The target is a HEPN domain-containing protein from Rhodothermales, possibly one domain of it.

Target sequence: MSETSKSGEDPTEALLQKANQALDDASYLLEDDRVEAAMNRAYYAAFHAARAALLTEGEEPTSHAGILSRFSYHFVRTGRISEEVGKVLARAETDRNRADYDAFSVFEIQAAEDLVGDVSQFIEAVGQVIKNHRE

Starting minibinder: DDEEEMFRMMKKVFREIENGEEVDPEELEEVIEHIKERIEESMELIARAMEEAKEETDPELKEKYRTGIMLLIANLFKKLFRLAQLLKVAQ

Folding the sequences together gives this model.
Amino acid sequence: MSETSKSGEDPTEALLQKANQALDDASYLLEDDRVEAAMNRAYYAAFHAARAALLTEGEEPTSHAGILSRFSYHFVRTGRISEEVGKVLARAETDRNRADYDAFSVFEIQAAEDLVGDVSQFIEAVGQVIKNHRE
Amino acid sequence: DDEEEMFRMMKKVFREIENGEEVDPEELEEVIEHIKERIEESMELIARAMEEAKEETDPELKEKYRTGIMLLIANLFKKLFRLAQLLKVAQ
């Protein structure tokens, strides 16, 4: 008796994979001194991870505001993810929007490195929440 | 655009090197030239930031210069390492 596996069809894991890929892209772009592009990829990474977490609650909001609101409701306000880690989701959007359109400066590369690091911690925390859910 | 195309080409080339796969010689040369240009630009930016830091008197901004310059230098070394990987394959 053989079981058919659904290869590549776990949507929560697919979103986590997209989050990790976007974060890797952000790191490559920073190495190439492309700060604005790196921050955009970090934003994308954070939101894919948030969507993965929300899928475990049966939710699929399609707007930035919806993702922020429902993520806070399910994970931050409940203490499943700390407020410090969870606010990275809102900050990623703010930092991306503040990136200068034609400015490259020593200060902006520090901000991008900080964001990439904080998003990495955010993705790790989301991964743990998802793992705990599946126990 | 050209920047997105170069980014995709870089990822492809480095993935092929990591996997021991054959790399298109024209793509290899383009990535090499790109990284050389970024190394030159990085060195110029570091030099400029160091001169600006000398003139800065605000302790908080001086600290931001210090940490930013350290990050730029770290990224320069990463570019040099990547260039060395490419040149090894190119020979």
């Amino acid at each position: 008796m053989s079981e058919t596996s659904k290869s590549g069809e776990d949507p929560t894991e697919a979103l986590l994979q997209k989050a990790n890929q976007a974060l890797d892209d952000a790191s490559y772009l920073l190495e190439d001194d492309r700060v604005e592009a790196a921050m955009n990829r970090a934003y994308y990474a954070a939101f894919h991870a948030a969507r993965a977490a929300l899928l475990t609650e049966g939710e699929e909001p399609t707007s930035h505001a919806g993702i922020l609101s429902r993520f806070s409701y399910h994970f931050v306000r409940t203490g499943r993810i700390s407020e410090e880690v969870g606010k990275v989701l809102a900050r990623a959007e703010t930092d991306r929007n503040r990136a200068d359109y034609d400015a490259f400066s020593v200060f902006e590369i520090q901000a991008a490195e900080d964001l990439v690091g904080d998003v990495s911690q955010f993705i790790e925390a989301v991964g743990q929440v998802i793992k705990n859910h599946r126990e | 655009d050209d920047e997105e195309e170069m980014f995709r080409m870089m990822k492809k080339v480095f993935r092929e090197i990591e996997n021991g796969e054959e790399v298109d010689p024209e793509e290899l040369e383009e990535v090499i030239e790109h990284i050389k240009e970024r190394i030159e630009e990085s060195m110029e930016l570091i030099a400029r930031a160091m001169e600006e830091a000398k003139e800065e008197t605000d302790p908080e901004l001086k600290e931001k210069y210090r940490t930013g310059i350290m990050l730029l230098i770290a990224n320069l070394f990463k570019k040099l390492f990547r260039l060395a990987q490419l040149l090894k394959v190119a020979q």

The site combines a largely acidic stretch of the target, including Asp25, Glu31, Asp32 and Asp33, with a hydrophobic patch at Phe104, Val106, Phe107 and Ile109. The binder's first helix meets the acidic stretch, and its second and third reach both regions. All structures and binding effects here are computed, not measured.

## Candidate 1

Predicted affinity stays about the same with arginine 48 to glutamate. In the second helix, Arg48 only grazes target Phe104 and Glu48 makes no lasting contact, so little seems at stake. The starting design stays.

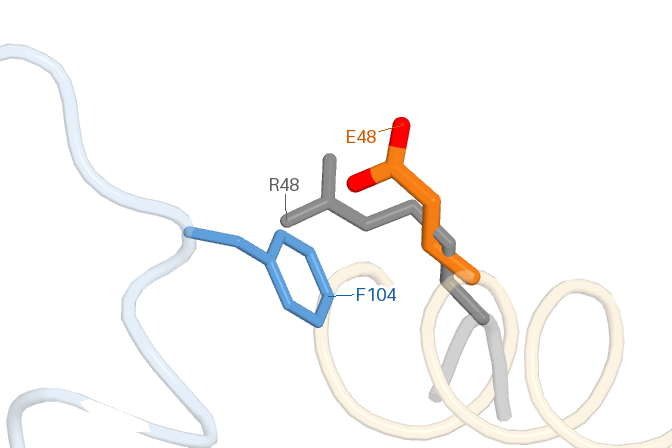
Arginine 48 to glutamate near Phe104, with the old side chain gray, the new one orange and target residues blue. Only one of the repeated predictions is pictured each time, with dashes for its possible hydrogen bonds; a bond that most other predictions lack is treated as absent in the text.

## Candidate 2

Arginine 8 to glutamine and methionine 10 to lysine, in the first helix, bring a predicted gain in binding. Position 8 engages the target in neither form. Met10 brushes target Asp32, whereas Lys10 forms a salt bridge with it, the likelier source of the gain. Binder Arg38 loses its own bridge to that aspartate, and binder Glu41 gains one to target Arg34. Both substitutions are kept.

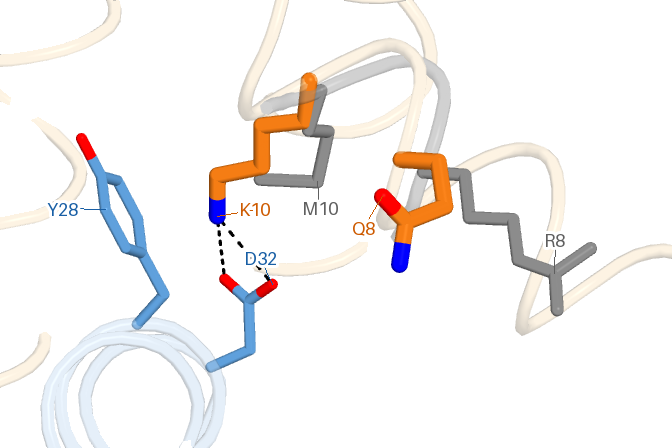
Methionine 10 to lysine and arginine 8 to glutamine, with target Tyr28 and Asp32.

## Candidate 3

Histidine 34 to arginine with leucine 45 to tryptophan is flagged as making little difference to predicted affinity. In the second helix, Trp45 keeps leucine's contact with target Phe104 and adds target Asp33, while binder position 34 loses a faint contact with target Asp32. These changes may cancel or simply matter little. Neither is kept.

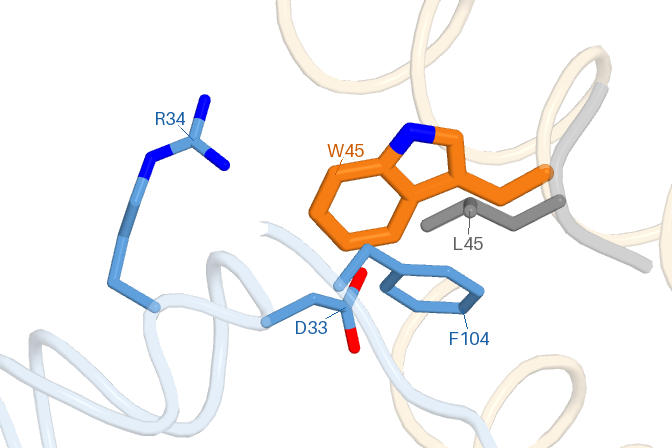
Leucine 45 to tryptophan, with target Asp33, Arg34 and Phe104.

## Candidate 4

With asparagine 75 to histidine, the binder is predicted to bind better. This third-helix position retains hydrogen bonds to the target's Leu30 backbone and Asp33, and now also rests against Leu30 and hydrogen-bonds to Glu113. The larger polar ring appears to link the two parts of the site. His75 is carried forward.

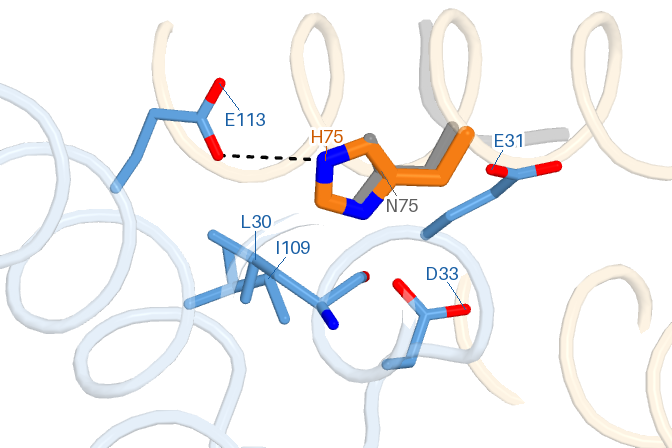
Asparagine 75 to histidine, with target Leu30, Glu31, Asp33, Ile109 and Glu113.

## Candidate 5

Applied to the best design so far, lysine 64 to leucine is neutral for modelled binding. Either side chain lies against target Phe107 from the third helix, suggesting that this contact relies on hydrocarbon rather than charge. Lys64 stays.

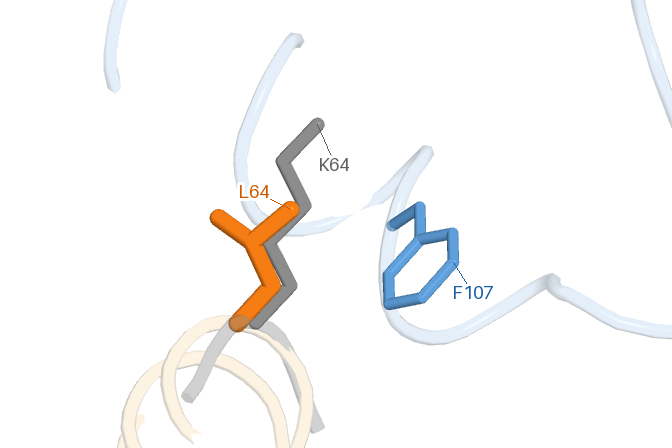
Lysine 64 to leucine beside target Phe107.

## Candidate 6

Glutamate 3 to lysine, arginine 48 to threonine, tyrosine 65 to leucine and glycine 68 to aspartate together lose heavily on predicted binding against the best design so far. Lys3 settles against target Arg34, and Thr48 has no stable contact. Leu65 keeps target Phe107 but gives up Val106, while Asp68 puts a charge beside that hydrophobic patch, where shedding water would be costly. The latter two are plausible causes, though neither is isolated. All four are dropped.

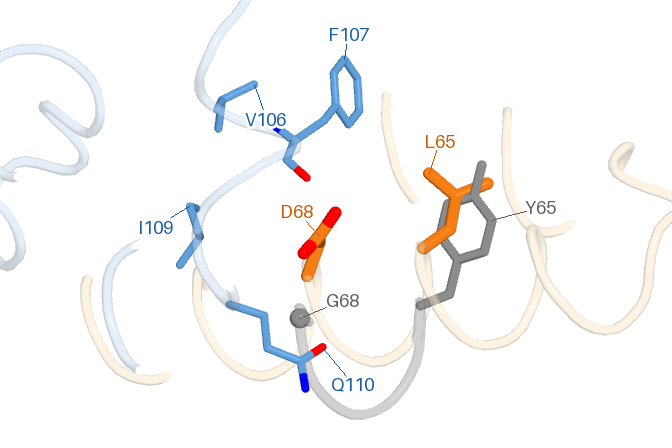
Glycine 68 to aspartate and tyrosine 65 to leucine, with target Val106, Phe107, Ile109 and Gln110.

## Candidate 7

Predicted affinity goes up with phenylalanine 7 to leucine. Both side chains sit against target Asp25, Tyr28 and Leu29, but binder Lys11 now adds packing and a salt bridge with target Asp24. The smaller residue may let the first helix settle better, even though binder Glu4 comes near the like-charged target Asp25. Leu7 is kept.

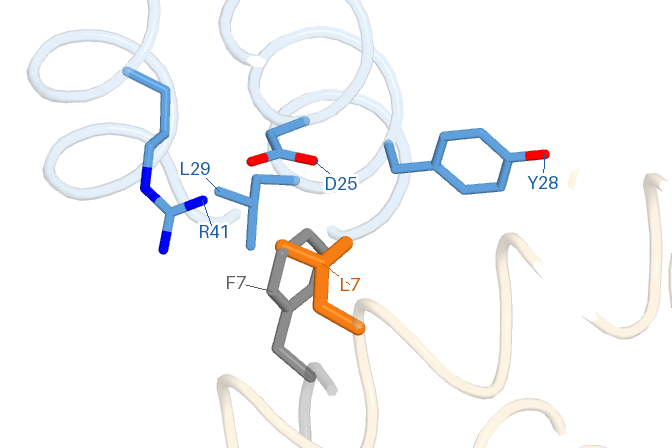
Phenylalanine 7 to leucine, with target Asp25, Tyr28, Leu29 and Arg41.

## Candidate 8

For lysine 10 to glutamate with lysine 64 to arginine, the computed consequence is a loss of binding. Glu10 hydrogen-bonds to target Tyr28 but forfeits the salt bridge to Asp32, while Arg64 preserves the contact with target Phe107. Charge reversal beside an acidic surface is the likelier cause, although binder Arg38 regains its bridge to that aspartate. The pair is discarded.

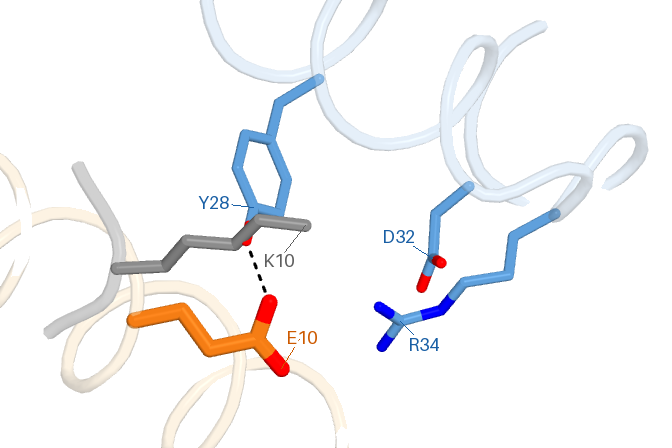
Lysine 10 to glutamate, with target Tyr28, Asp32 and Arg34.

## Candidate 9

Phenylalanine 14 to methionine registers as about neutral for predicted affinity. Both residues only skim target Tyr28, which suggests that this first-helix position is peripheral. Phe14 stays.

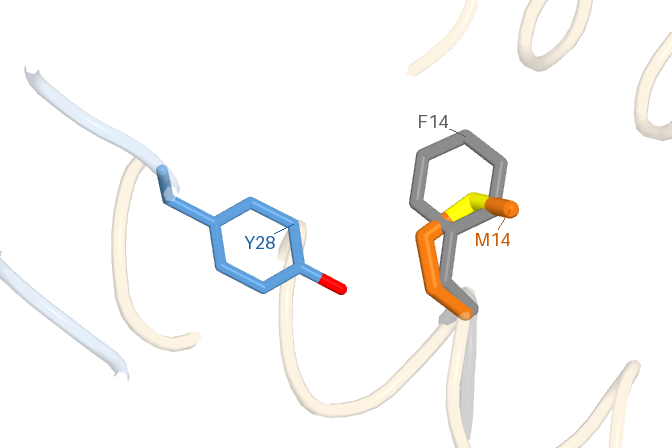
Phenylalanine 14 to methionine near target Tyr28.

## Candidate 10

With lysine 64 to arginine, glycine 68 to alanine, leucine 71 to isoleucine and valine 89 to alanine, the binder ends up with better predicted binding. All lie in the third helix. Ala68 presses a methyl group against target Val106, which glycine hardly reaches. Arg64 still meets target Phe107, Ile71 still meets target Ile109, Gln110 and Glu113, and position 89 stays off the interface. Binder His75 also gains contact with target Ile109. A snugger hydrophobic fit is plausible, but no single substitution can take the credit. All four are kept.

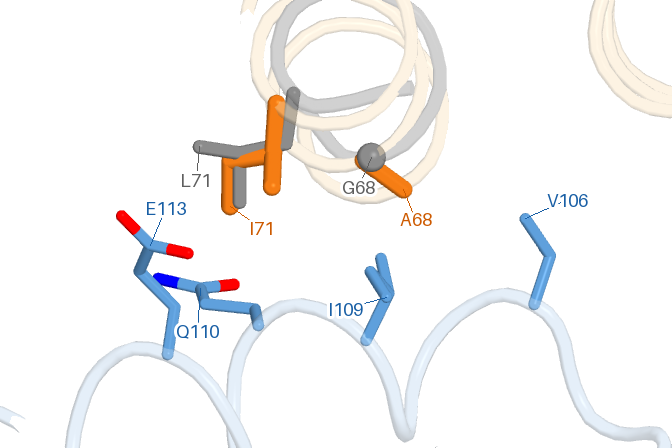
Leucine 71 to isoleucine and glycine 68 to alanine, with target Val106, Ile109, Gln110 and Glu113.

## Candidate 11

Applied to the best design so far, glutamate 4 to alanine leaves expected binding about level. It removes both a salt bridge to target Arg41 and a like-charge approach to target Asp25, while binder Glu3 gains a bridge to target Arg34. These effects may offset one another. Glu4 stays.

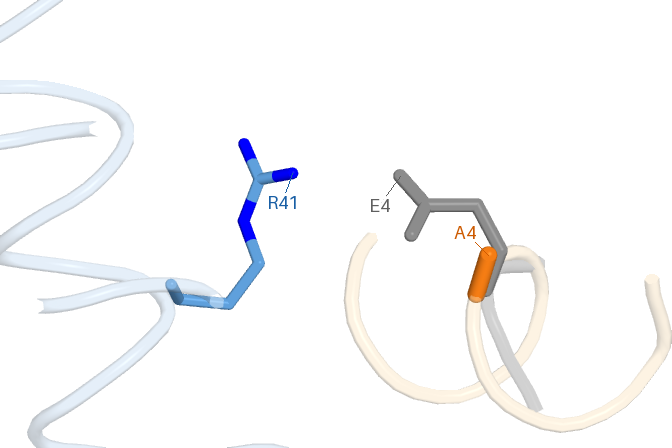
Glutamate 4 to alanine near target Arg41.

## Candidate 12

Against the best design so far, leucine 61 to tyrosine likely ties on modelled binding. Both contact target Phe107 from the third helix, and the aromatic ring finds no additional partner. Leu61 stays.

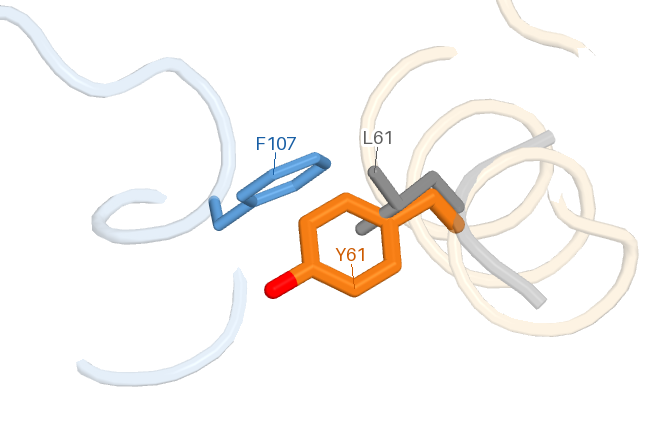
Leucine 61 to tyrosine beside target Phe107.

## Candidate 13

Predicted affinity for arginine 48 to glutamate, now in the updated design, again stays about the same. Only a glancing contact with target Phe104 disappears. Arg48 is retained.

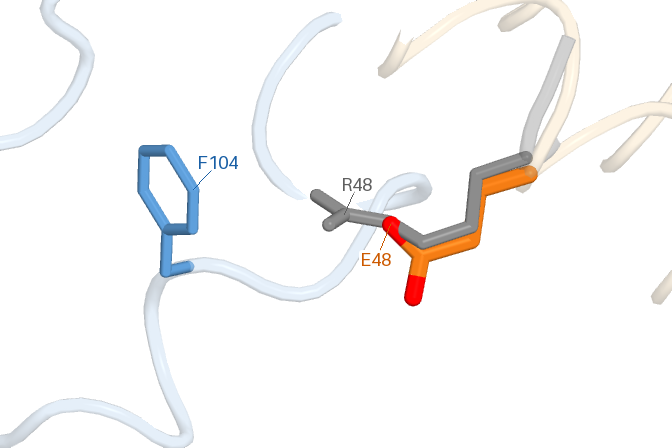
Arginine 48 to glutamate near target Phe104.

## Candidate 14

Lysine 11 to arginine with alanine 68 to isoleucine gives a predicted loss of binding. Arg11 keeps the bridges to target Asp24 and Asp25, but its packing shifts from target Asp24 and Tyr28 to Gln21. Ile68 reaches beyond target Val106 to Phe107, Ile109 and Gln110, yet binder Leu61 loses target Phe107 and binder Ile71 loses target Ile109. The bulkier residue may crowd out its neighbours, though Arg11 could also contribute. Neither is kept.

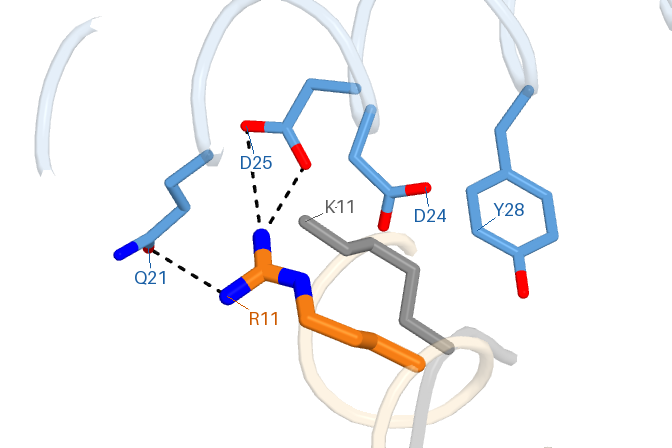
Lysine 11 to arginine, with target Gln21, Asp24, Asp25 and Tyr28.

## Candidate 15

Leucine 28 to alanine is flagged as leaving computed affinity about unchanged. This position in the binder's second helix has no persistent target contact in either form. Leu28 stays.

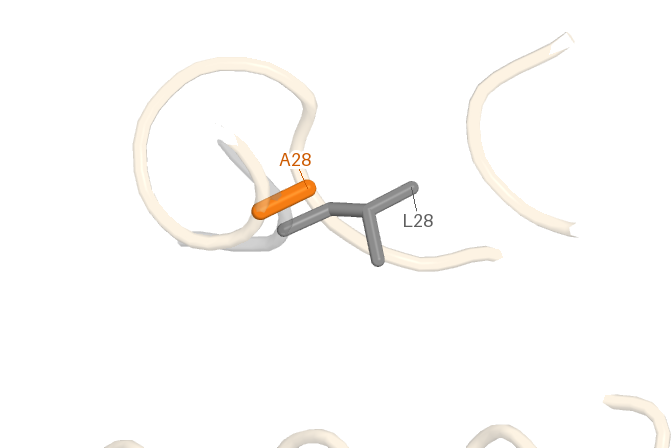
Leucine 28 to alanine, with no target residue close enough to draw.

## Candidate 16

With leucine 45 to methionine, arginine 64 to lysine, alanine 68 to glycine and isoleucine 71 to leucine, the binder is predicted to bind worse. Met45 adds target Phe104, and positions 64 and 71 keep their partners. Gly68, however, loses close packing with target Val106, as does binder Thr67 with target Gln110. Three of these substitutions undo changes from candidate 10, which supports a role for that group without singling out Ala68. None is kept.

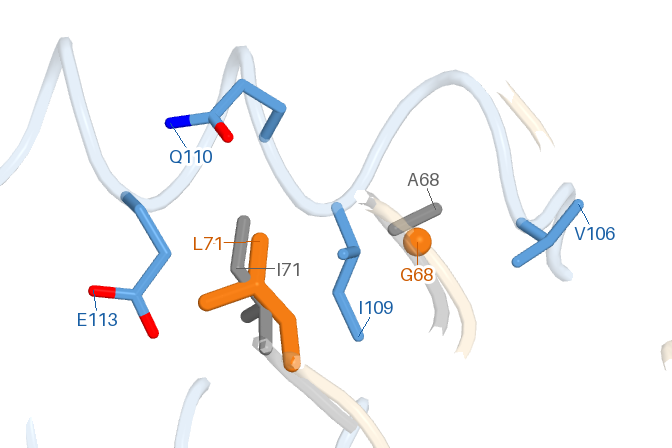
Isoleucine 71 to leucine and alanine 68 to glycine, with target Val106, Ile109, Gln110 and Glu113.

## What the target wants

The best design overall is candidate 10, which also carries the substitutions from candidates 2, 4 and 7. Its predicted binding is far better than the starting design's, and its interface is modelled with confidence.

Final sequence: DDEEEMLQMKKKVFREIENGEEVDPEELEEVIEHIKERIEESMELIARAMEEAKEETDPELKERYRTAIMILIAHLFKKLFRLAQLLKAAQ

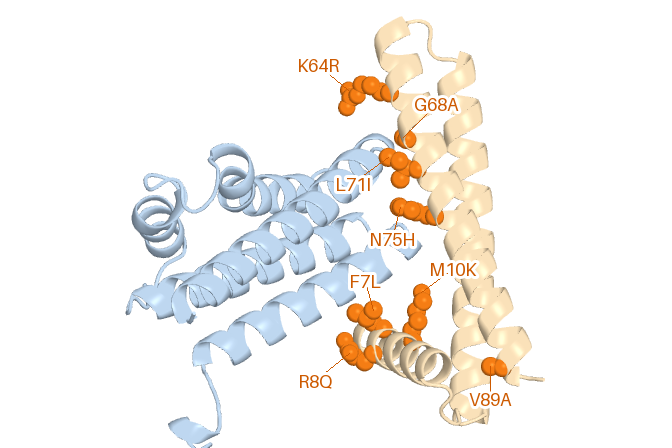
The final complex, with the target pale blue, the binder pale orange and side chains that differ from the start as orange spheres.

Along the acidic stretch, the predictions favor positive binder residues: Lys10 facing target Asp32, and Lys11 facing target Asp24 and Asp25. Binder Lys79 and Arg82 bridge to target Asp33 and Glu31, though neither is varied. The clearest preferences, each from a single substitution, are leucine over phenylalanine at binder position 7 and histidine over asparagine at 75, where it can hydrogen-bond to both parts of the site.

At the hydrophobic patch, the predictions favor a close fit from binder Leu61, Arg64, Tyr65, Ala68 and Ile71, with some latitude at 61 and 64. Substitutions at the peripheral binder positions 14, 28 and 48 make little difference. Although the evidence comes from combined substitutions, the predictions suggest avoiding a negative charge at binder position 10, leucine at 65, and glycine, aspartate or bulky isoleucine in place of the small alanine at 68.